# Tuning a helical minibinder against a Drosophila circadian clock-controlled protein

The surface this binder covers on the Drosophila circadian clock-controlled protein has two sides. One is a set of strands displaying valine, isoleucine and phenylalanine, and the other is helical, mixing hydrophobic side chains with acidic ones. Neighbouring loops complete the site. All structures and outcomes here are computed, and none has been checked by experiment.

Target sequence: MYNWRSHTWMAIAIALGHIAAGGGDPLPDKLQRCRVDDEACILRQTQTYVRLYKNGIPERNVPSIDPFQLGTLSINSGGDTDSVQFNLIMSNTTLHNFADTVIFKSAKGFTKDLNKPLKLLWSVTLPAVELRADYEVEGKILILPIVSHGKLVIKLNEMQSRSRIRATPEKRADGHTYLKVTEYKSVGKVASGHFNLTNLFNDNAELRDSTLKVLNDEWDALSADIQPKITEASDRFLSVALQKLLDTLPYDEFFKD

Starting binder: NKKKKEKISNLKFLLFFVLFFKSQVKKAGKKGTKKQKKKYLILVKRFKELFKFYIKIIKRELK

This is the structural model for those sequences.
Amino acid sequence: MYNWRSHTWMAIAIALGHIAAGGGDPLPDKLQRCRVDDEACILRQTQTYVRLYKNGIPERNVPSIDPFQLGTLSINSGGDTDSVQFNLIMSNTTLHNFADTVIFKSAKGFTKDLNKPLKLLWSVTLPAVELRADYEVEGKILILPIVSHGKLVIKLNEMQSRSRIRATPEKRADGHTYLKVTEYKSVGKVASGHFNLTNLFNDNAELRDSTLKVLNDEWDALSADIQPKITEASDRFLSVALQKLLDTLPYDEFFKD
Amino acid sequence: NKKKKEKISNLKFLLFFVLFFKSQVKKAGKKGTKKQKKKYLILVKRFKELFKFYIKIIKRELK
């Protein structure tokens, strides 16, 4: 029973979008509001949204979600007293192919009860995604420095991720209730992967290629040290991105009756 | 000379991999993860082989 073409609602939505920076008219014709308890509808609409708006909505200041901009990550091993220290810095880190490959498996915890905090539980499968970054390795043997820098590409296959999002209802000056994200935590696993680094060993092809083969043959062991850092960075990005979306869409109008 | 410095740098980096994965073996032993310890031991062995191989190449070039 929703009418997105009401002239009164369209005028109000345009005015609020001016104030809210990235707000605006309701969903386009390909999207619809769901009943809050209709998980199948919510999954379909989320899937449609991600495909339709993978490059963002520039006029609404909604950023691209493919690629994810993950920023700078640090992976450190060894304390100040250890004889061997390792620090990997990944900068300008991006995650690619999310929008084209993501499969939403569940989306639970939505409620119309605005008198208490919400706990949202999402899960996804990602058949094939790729992480790209500039890398810098800084290691030490006692006081002797070891350095390398170049490009890093990590291919990730069959990723499964579950996320817990906590949010509190917040009534704002416009009279509507919005959600404020207070926690975004994920766990996940990857079935297999492959990484490539340029410029290892002053670009000595034999040492570089032999070293990469050795490292990739033991992907499982090496990825266990890296995965928590990637997950933490992804959670920070997604927390901010979700909050930006929630700031433009009053939660008390998000679902239909 | 640049080629000698490059060879010394490559040897140091290979030694770094050996020592780093040895430290990871120690950590995995304390955590009780037998599978991960075995994987790190494989990495130690393979980097030791690369180190020895590169030393052989350098020694041949000094003759």

The binder has 63 residues, so any higher residue number below belongs to the target. Binder positions 6 to 27 lie on its first helix, and 36 to 58 on its second. Each mutant is built from and compared with the current lead, initially the starting binder.

## Phe16→His, Lys27→Ile, Leu43→Tyr and Arg46→Asn

The binder's Phe16 nestles among the target's Val84, Phe86, Gly139, Ile141 and Ile146, and Lys27 hydrogen-bonds to Ser77. Leu43 rests against Val214, Glu218 and Leu222, while Arg46 pairs with Asp217.

For this variant, predicted binding is far worse, and the current lead stays. No reliable pose emerges. Polar groups at two hydrophobic contacts are plausible culprits, but the replacements cannot be judged separately.

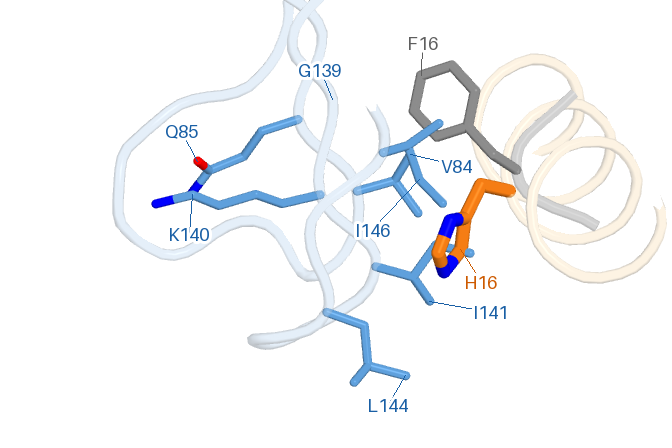
Phe16→His laid onto the earlier pose, with the old side chain gray, the new one orange, and target residues including Val84, Ile141 and Ile146 blue. Throughout, dashed lines are the polar contacts of just the one model drawn; some don't hold up in repeat predictions, and the text doesn't count them.

## Phe20→Trp, Gln36→Trp, Leu43→Val and Phe47→Tyr

Phe20 lies against the target's Ser77, Val84 and Phe86. On the helical side, Gln36 grazes Ala221, Leu43 spans Val214 to Leu222, and Phe47 covers Thr211, Val214 and Leu215.

Honestly, this mutant looks like a big step backward in the prediction, and it is dropped. Its placement is too uncertain to read contacts from. Larger rings may crowd the interface while valine leaves a gap.

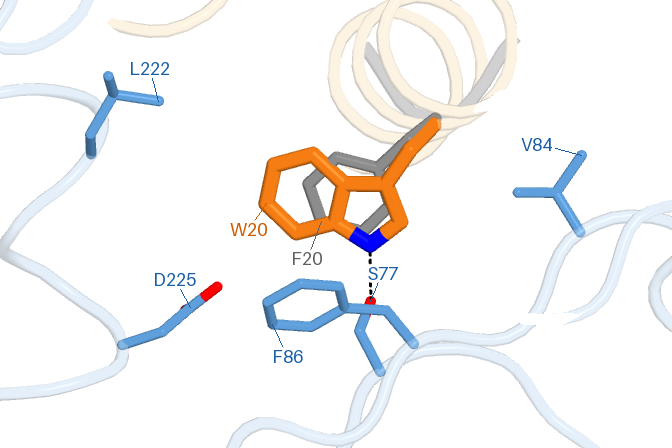
Phe20→Trp beside the target's Ser77, Val84 and Phe86.

## Lys12→Arg and Leu15→Glu

Lys12 only brushes the target's Ile141 and Ile146, and Leu15 leans on Ile141.

With these replacements, the binder is expected to bind much as before, so the current lead stands. Arg12 makes the same light contact, and Glu15 still meets Ile141. Position 15 is probably exposed enough to keep a carboxylate in water.

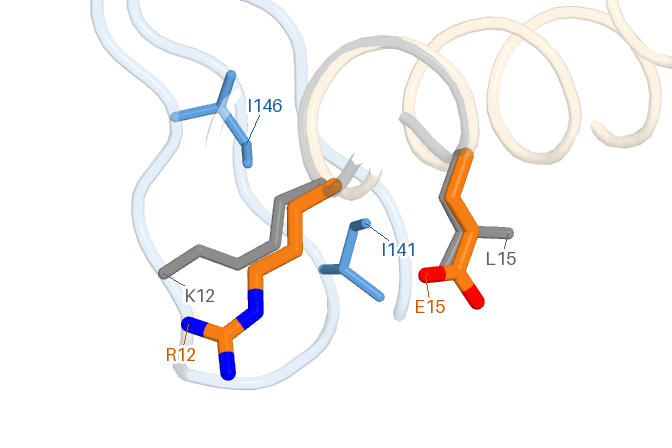
Lys12→Arg and Leu15→Glu with the target's Ile141 and Ile146.

## Ser23→Gln and Lys39→Ser

Ser23 has no lasting contact with the target. Lys39 forms a salt bridge with Glu218 and touches Ala221.

For this variant, the modelled interface is better, and it becomes the current lead. Gln23 reaches Asp82 and Val84 and hydrogen-bonds to the Val84 backbone, while Ser39 holds Glu218 through a hydrogen bond. The longer reach at 23 is an appealing explanation, though neither replacement is tested alone.

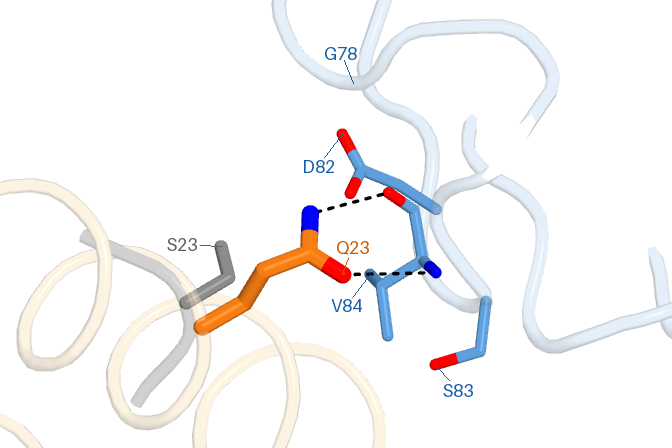
Ser23→Gln near the target's Asp82, Ser83 and Val84.

## Asn10→Gln and Leu43→Asn

Asn10 sits against the target's Phe201 and Leu207 and hydrogen-bonds to Asn202. Leu43 now contacts Val214, Leu215, Glu218 and Leu222.

This mutant looks like a major predicted setback and is discarded. Gln10 trades the Asn202 bond for one to the Phe201 backbone. Asn43 bonds to Glu218 but loses both leucines, suggesting that a polar contact is poor compensation for hydrophobic packing here.

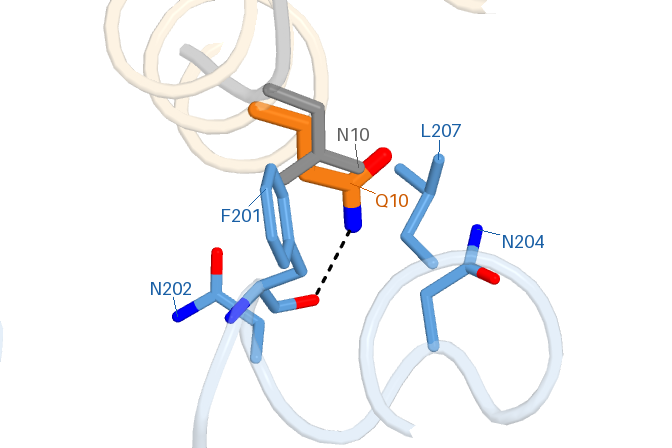
Asn10→Gln among the target's Phe201, Asn202 and Leu207.

## Phe13→Leu and Phe20→Tyr

Phe13 bridges the target's Ile146, Ser148 and Phe201, and Phe20 covers Ser77, Val84 and Phe86.

With this pair, the modelled binder may well bind just as before, and the current lead is unchanged. Leu13 keeps only Phe201, while Tyr20 retains its packing and adds a hydrogen bond to Ser77. Either a loss and a gain cancel, or neither matters much.

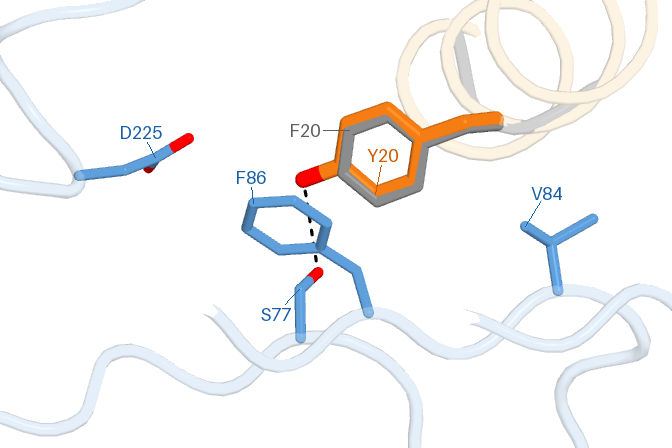
Phe20→Tyr with the target's Ser77, Val84 and Phe86.

## Phe17→Met, Phe20→Leu, Ile42→Arg and Leu43→Met

Phe17 touches the target's Phe201 and Thr211, and Phe20 meets Ser77, Val84 and Phe86. Ile42 lies against Glu218, which Leu43 also contacts along with Val214, Leu215 and Leu222.

For this variant, predicted binding is better, and all four replacements join the current lead. Arg42 adds a salt bridge to Glu218, Met43 keeps all but Leu215, and Leu20 retains Val84 and Phe86. Met17 merely skims Thr211 and Leu215. Elsewhere, the binder's Asn10 gains a hydrogen bond to the Phe201 backbone, and Leu14 reaches Leu207. The charge pair may help, and slimmer, flexible side chains may let the helices settle, but the credit belongs to the set.

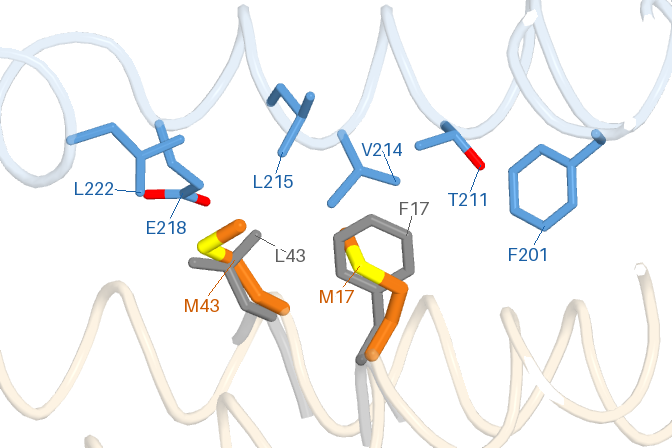
Leu43→Met and Phe17→Met with the target's Phe201, Thr211, Val214, Glu218 and Leu222.

## Phe13→Asp, Phe16→Leu, Leu19→Met and Phe47→Glu

Phe13 and Phe16 share the target's Ile146 on the hydrophobic strands, Leu19 touches Ile141, and Phe47 rests on Thr211 and Val214.

Frankly, the prediction makes this mutant a severe step backward, and it is set aside. It has no dependable bound arrangement. The likely trouble is the cost of stripping water from carboxylates on largely nonpolar surfaces, perhaps compounded by losing the ring at 16.

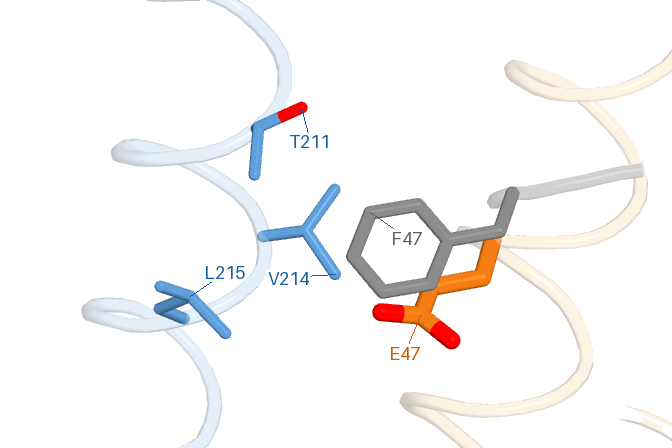
Phe47→Glu laid onto the earlier pose beside the target's Thr211, Val214 and Leu215.

## Phe13→Tyr and Leu15→Ala

Phe13 contacts the target's Ile146, Ser148 and Phe201, and Leu15 contacts Ile141.

With these replacements, expected binding is about the same, so neither is kept. Tyr13 preserves the ring's contacts and hydrogen-bonds to the Val147 backbone, while Ala15 hardly reaches Ile141. The new bond may simply replace one to water, and position 15 again seems permissive.

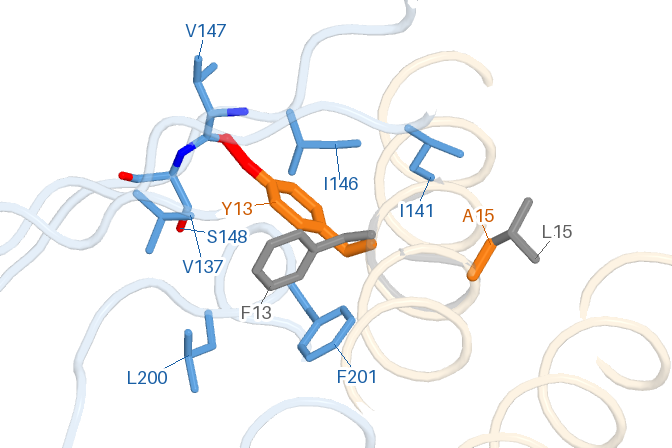
Phe13→Tyr and Leu15→Ala near the target's Ile141, Ile146, Val147 and Phe201.

## Glu6→Gln and Gln23→Phe

Glu6 touches the target's Asn202. Gln23 meets Asp82 and bonds to the Val84 backbone.

For this variant, computed binding is essentially no different, and the current lead remains. Gln6 still touches Asn202. Phe23 lies against Ser77, Gly78 and Asp82 without the backbone bond, and the binder's Lys27 loses a salt bridge to Asp82. Packing at 23 can apparently stand in for these polar contacts.

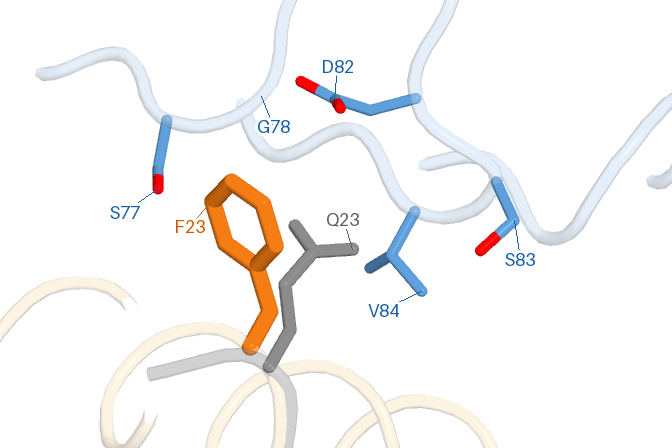
Gln23→Phe beside the target's Ser77, Gly78, Asp82 and Val84.

## Arg46→Ala and Phe47→Met

Arg46 touches the target's Val214 and pairs with Asp217, but also sits near the positive Lys213. Phe47 covers Thr211 and Val214.

Honestly, this mutant looks like a wash in the prediction and is not adopted. Ala46 still touches Val214, and Met47 keeps both of the ring's partners. Removing arginine may cancel an attraction and a repulsion together, and methionine seems an adequate hydrophobic substitute.

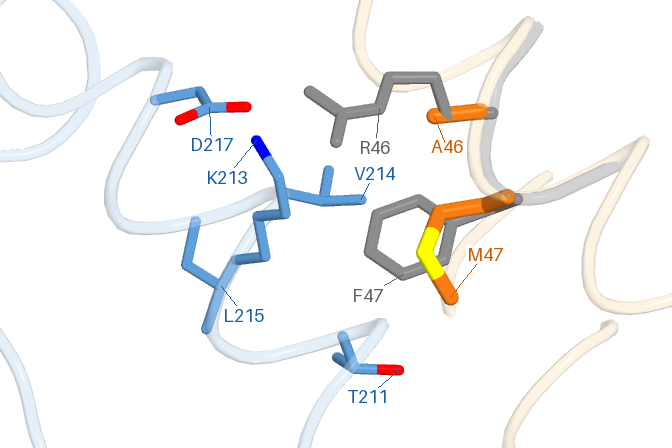
Phe47→Met and Arg46→Ala with the target's Thr211, Lys213, Val214 and Asp217.

## Leu14→Trp, Leu15→Ala, Arg42→His and Phe53→Leu

Leu14 sits on the target's Phe201 and Leu207, Leu15 on Ile141, and Phe53 on Glu206. Arg42 pairs with Glu218.

With this set, the binder is predicted to bind far less avidly, so the current lead holds. Trp14 adds Thr211, Ala15 nearly loses Ile141, Leu53 shifts to Leu207, and His42 touches Glu218 without a salt bridge. The binder's Glu6 also leaves Asn202, and Asn10 loses its hydrogen bonds to Phe201 and Asn202. Tryptophan may be wedging the first helix away from that loop.

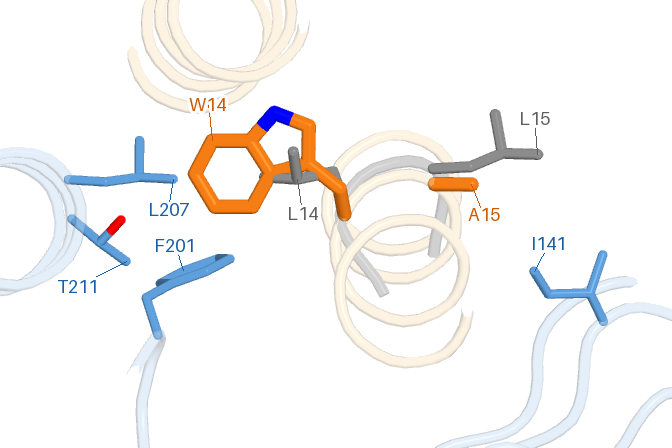
Leu14→Trp and Leu15→Ala near the target's Ile141, Phe201, Leu207 and Thr211.

## Glu6→Asp, Gln23→Leu, Lys27→Ile and Met43→Asp

Glu6 meets the target's Asn202, Gln23 bonds to Val84, and Lys27 pairs with Asp82. Met43 lies among Val214, Glu218 and Leu222.

For this variant, the computed interface is far worse, and nothing carries forward. Without a trustworthy pose, my suspicion rests on chemistry alone: Asp43 would put a negative charge in a hydrophobic spot beside the acidic Glu218.

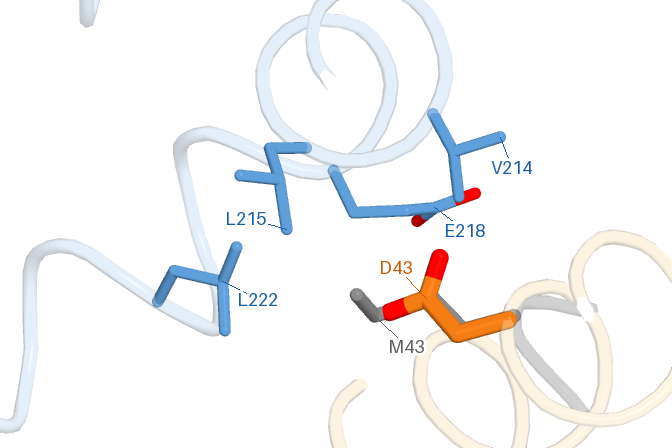
Met43→Asp laid onto the earlier pose among the target's Val214, Leu215, Glu218 and Leu222.

## Phe16→Tyr and Lys27→Asn

Phe16 is surrounded by the target's Val84, Phe86, Gly139, Lys140, Ile141 and Ile146. Lys27 pairs with Asp82.

This mutant looks like a predicted draw, leaving the current lead in place. Tyr16 keeps those neighbours and hydrogen-bonds to the Gln85 backbone, while Asn27 lets go of the target. The site seems to accept a hydroxyl when the ring stays packed and a bonding partner is available.

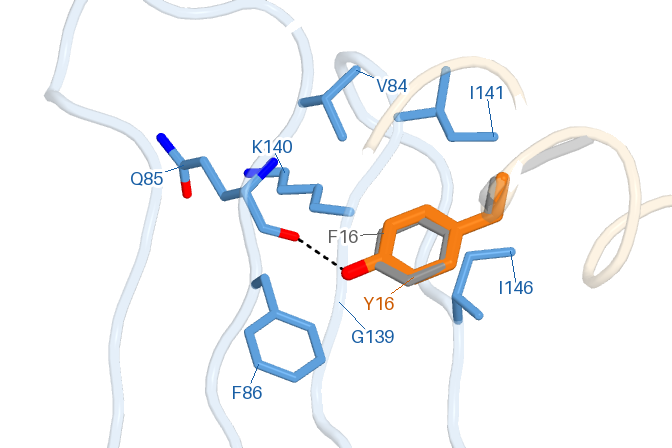
Phe16→Tyr with the target's Val84, Gln85, Phe86, Ile141 and Ile146.

## Lys48→Leu and Ile58→Val

Neither of these second-helix residues consistently touches the target.

With both replaced, the binder is expected to bind about as before, and the current lead is retained. Leu48 and Val58 also stay clear of the target, which probably explains the indifference.

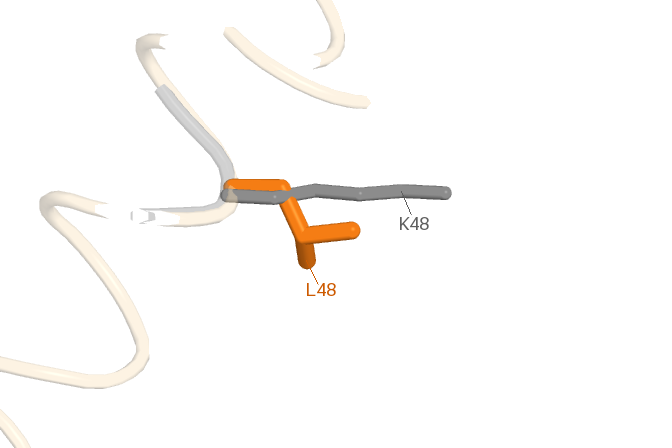
Lys48→Leu, with no target residue near enough to draw.

## Leu20→Ile, Gln23→Lys, Arg42→Met and Phe47→Trp

Leu20 contacts the target's Val84 and Phe86, and Gln23 meets Asp82 and Val84. Arg42 pairs with Glu218, and Phe47 covers Thr211 and Val214.

For this variant, predicted binding is far worse, and it is dropped. Ile20 keeps its partners, and Lys23 retains the Val84 backbone bond while pairing with Asp82. However, Met42 scarcely reaches Glu218, Trp47 loses Val214, and the binder's Glu6 contact and Asn10 hydrogen bonds at the Asn202 loop disappear. The missing salt bridge and a bulky indole shifting the binder could both contribute.

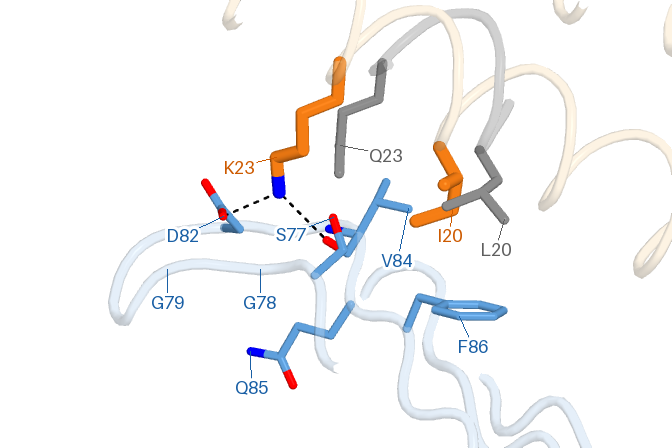
Gln23→Lys and Leu20→Ile near the target's Asp82, Val84 and Phe86.

## The resulting design

The best design overall combines Ser23→Gln and Lys39→Ser with Phe17→Met, Phe20→Leu, Ile42→Arg and Leu43→Met. Its interface is confidently modelled and predicted to be far better than the starting one.

Final sequence: NKKKKEKISNLKFLLFMVLLFKQQVKKAGKKGTKKQKKSYLRMVKRFKELFKFYIKIIKRELK

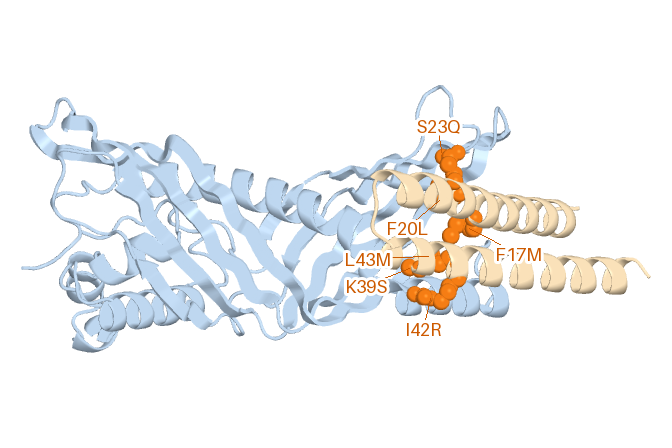
The final complex, with the target pale blue, the binder pale orange, and side chains that differ from the start as orange spheres.

## What this target wants from a binder

The predictions favor hydrophobic coverage of both sides of the site. Against the target's strands, that means phenylalanine or tyrosine at binder position 16, supported by either of those or leucine at 13 and 20. Against the helical side, they favor leucine or methionine at 43 and phenylalanine or methionine at 47.

Around this core, the favored arrangement has Asn10 bonding to the target's Phe201 and Asn202, with Leu14 packed alongside. Ser39 and Arg42 engage Glu218, and glutamine or phenylalanine at 23 reaches Asp82. Binder positions 12, 15, 46, 48 and 58 appear more forgiving.

The predictions argue against acids at 13, 43 or 47, short or polar residues at 43, and tryptophan at 14, 20 or 47, although each was tried only alongside other replacements. Extra hydrogen bonds from tyrosines bring no clear predicted gain, so preserve the hydrophobic fit and the loop contacts before adding more.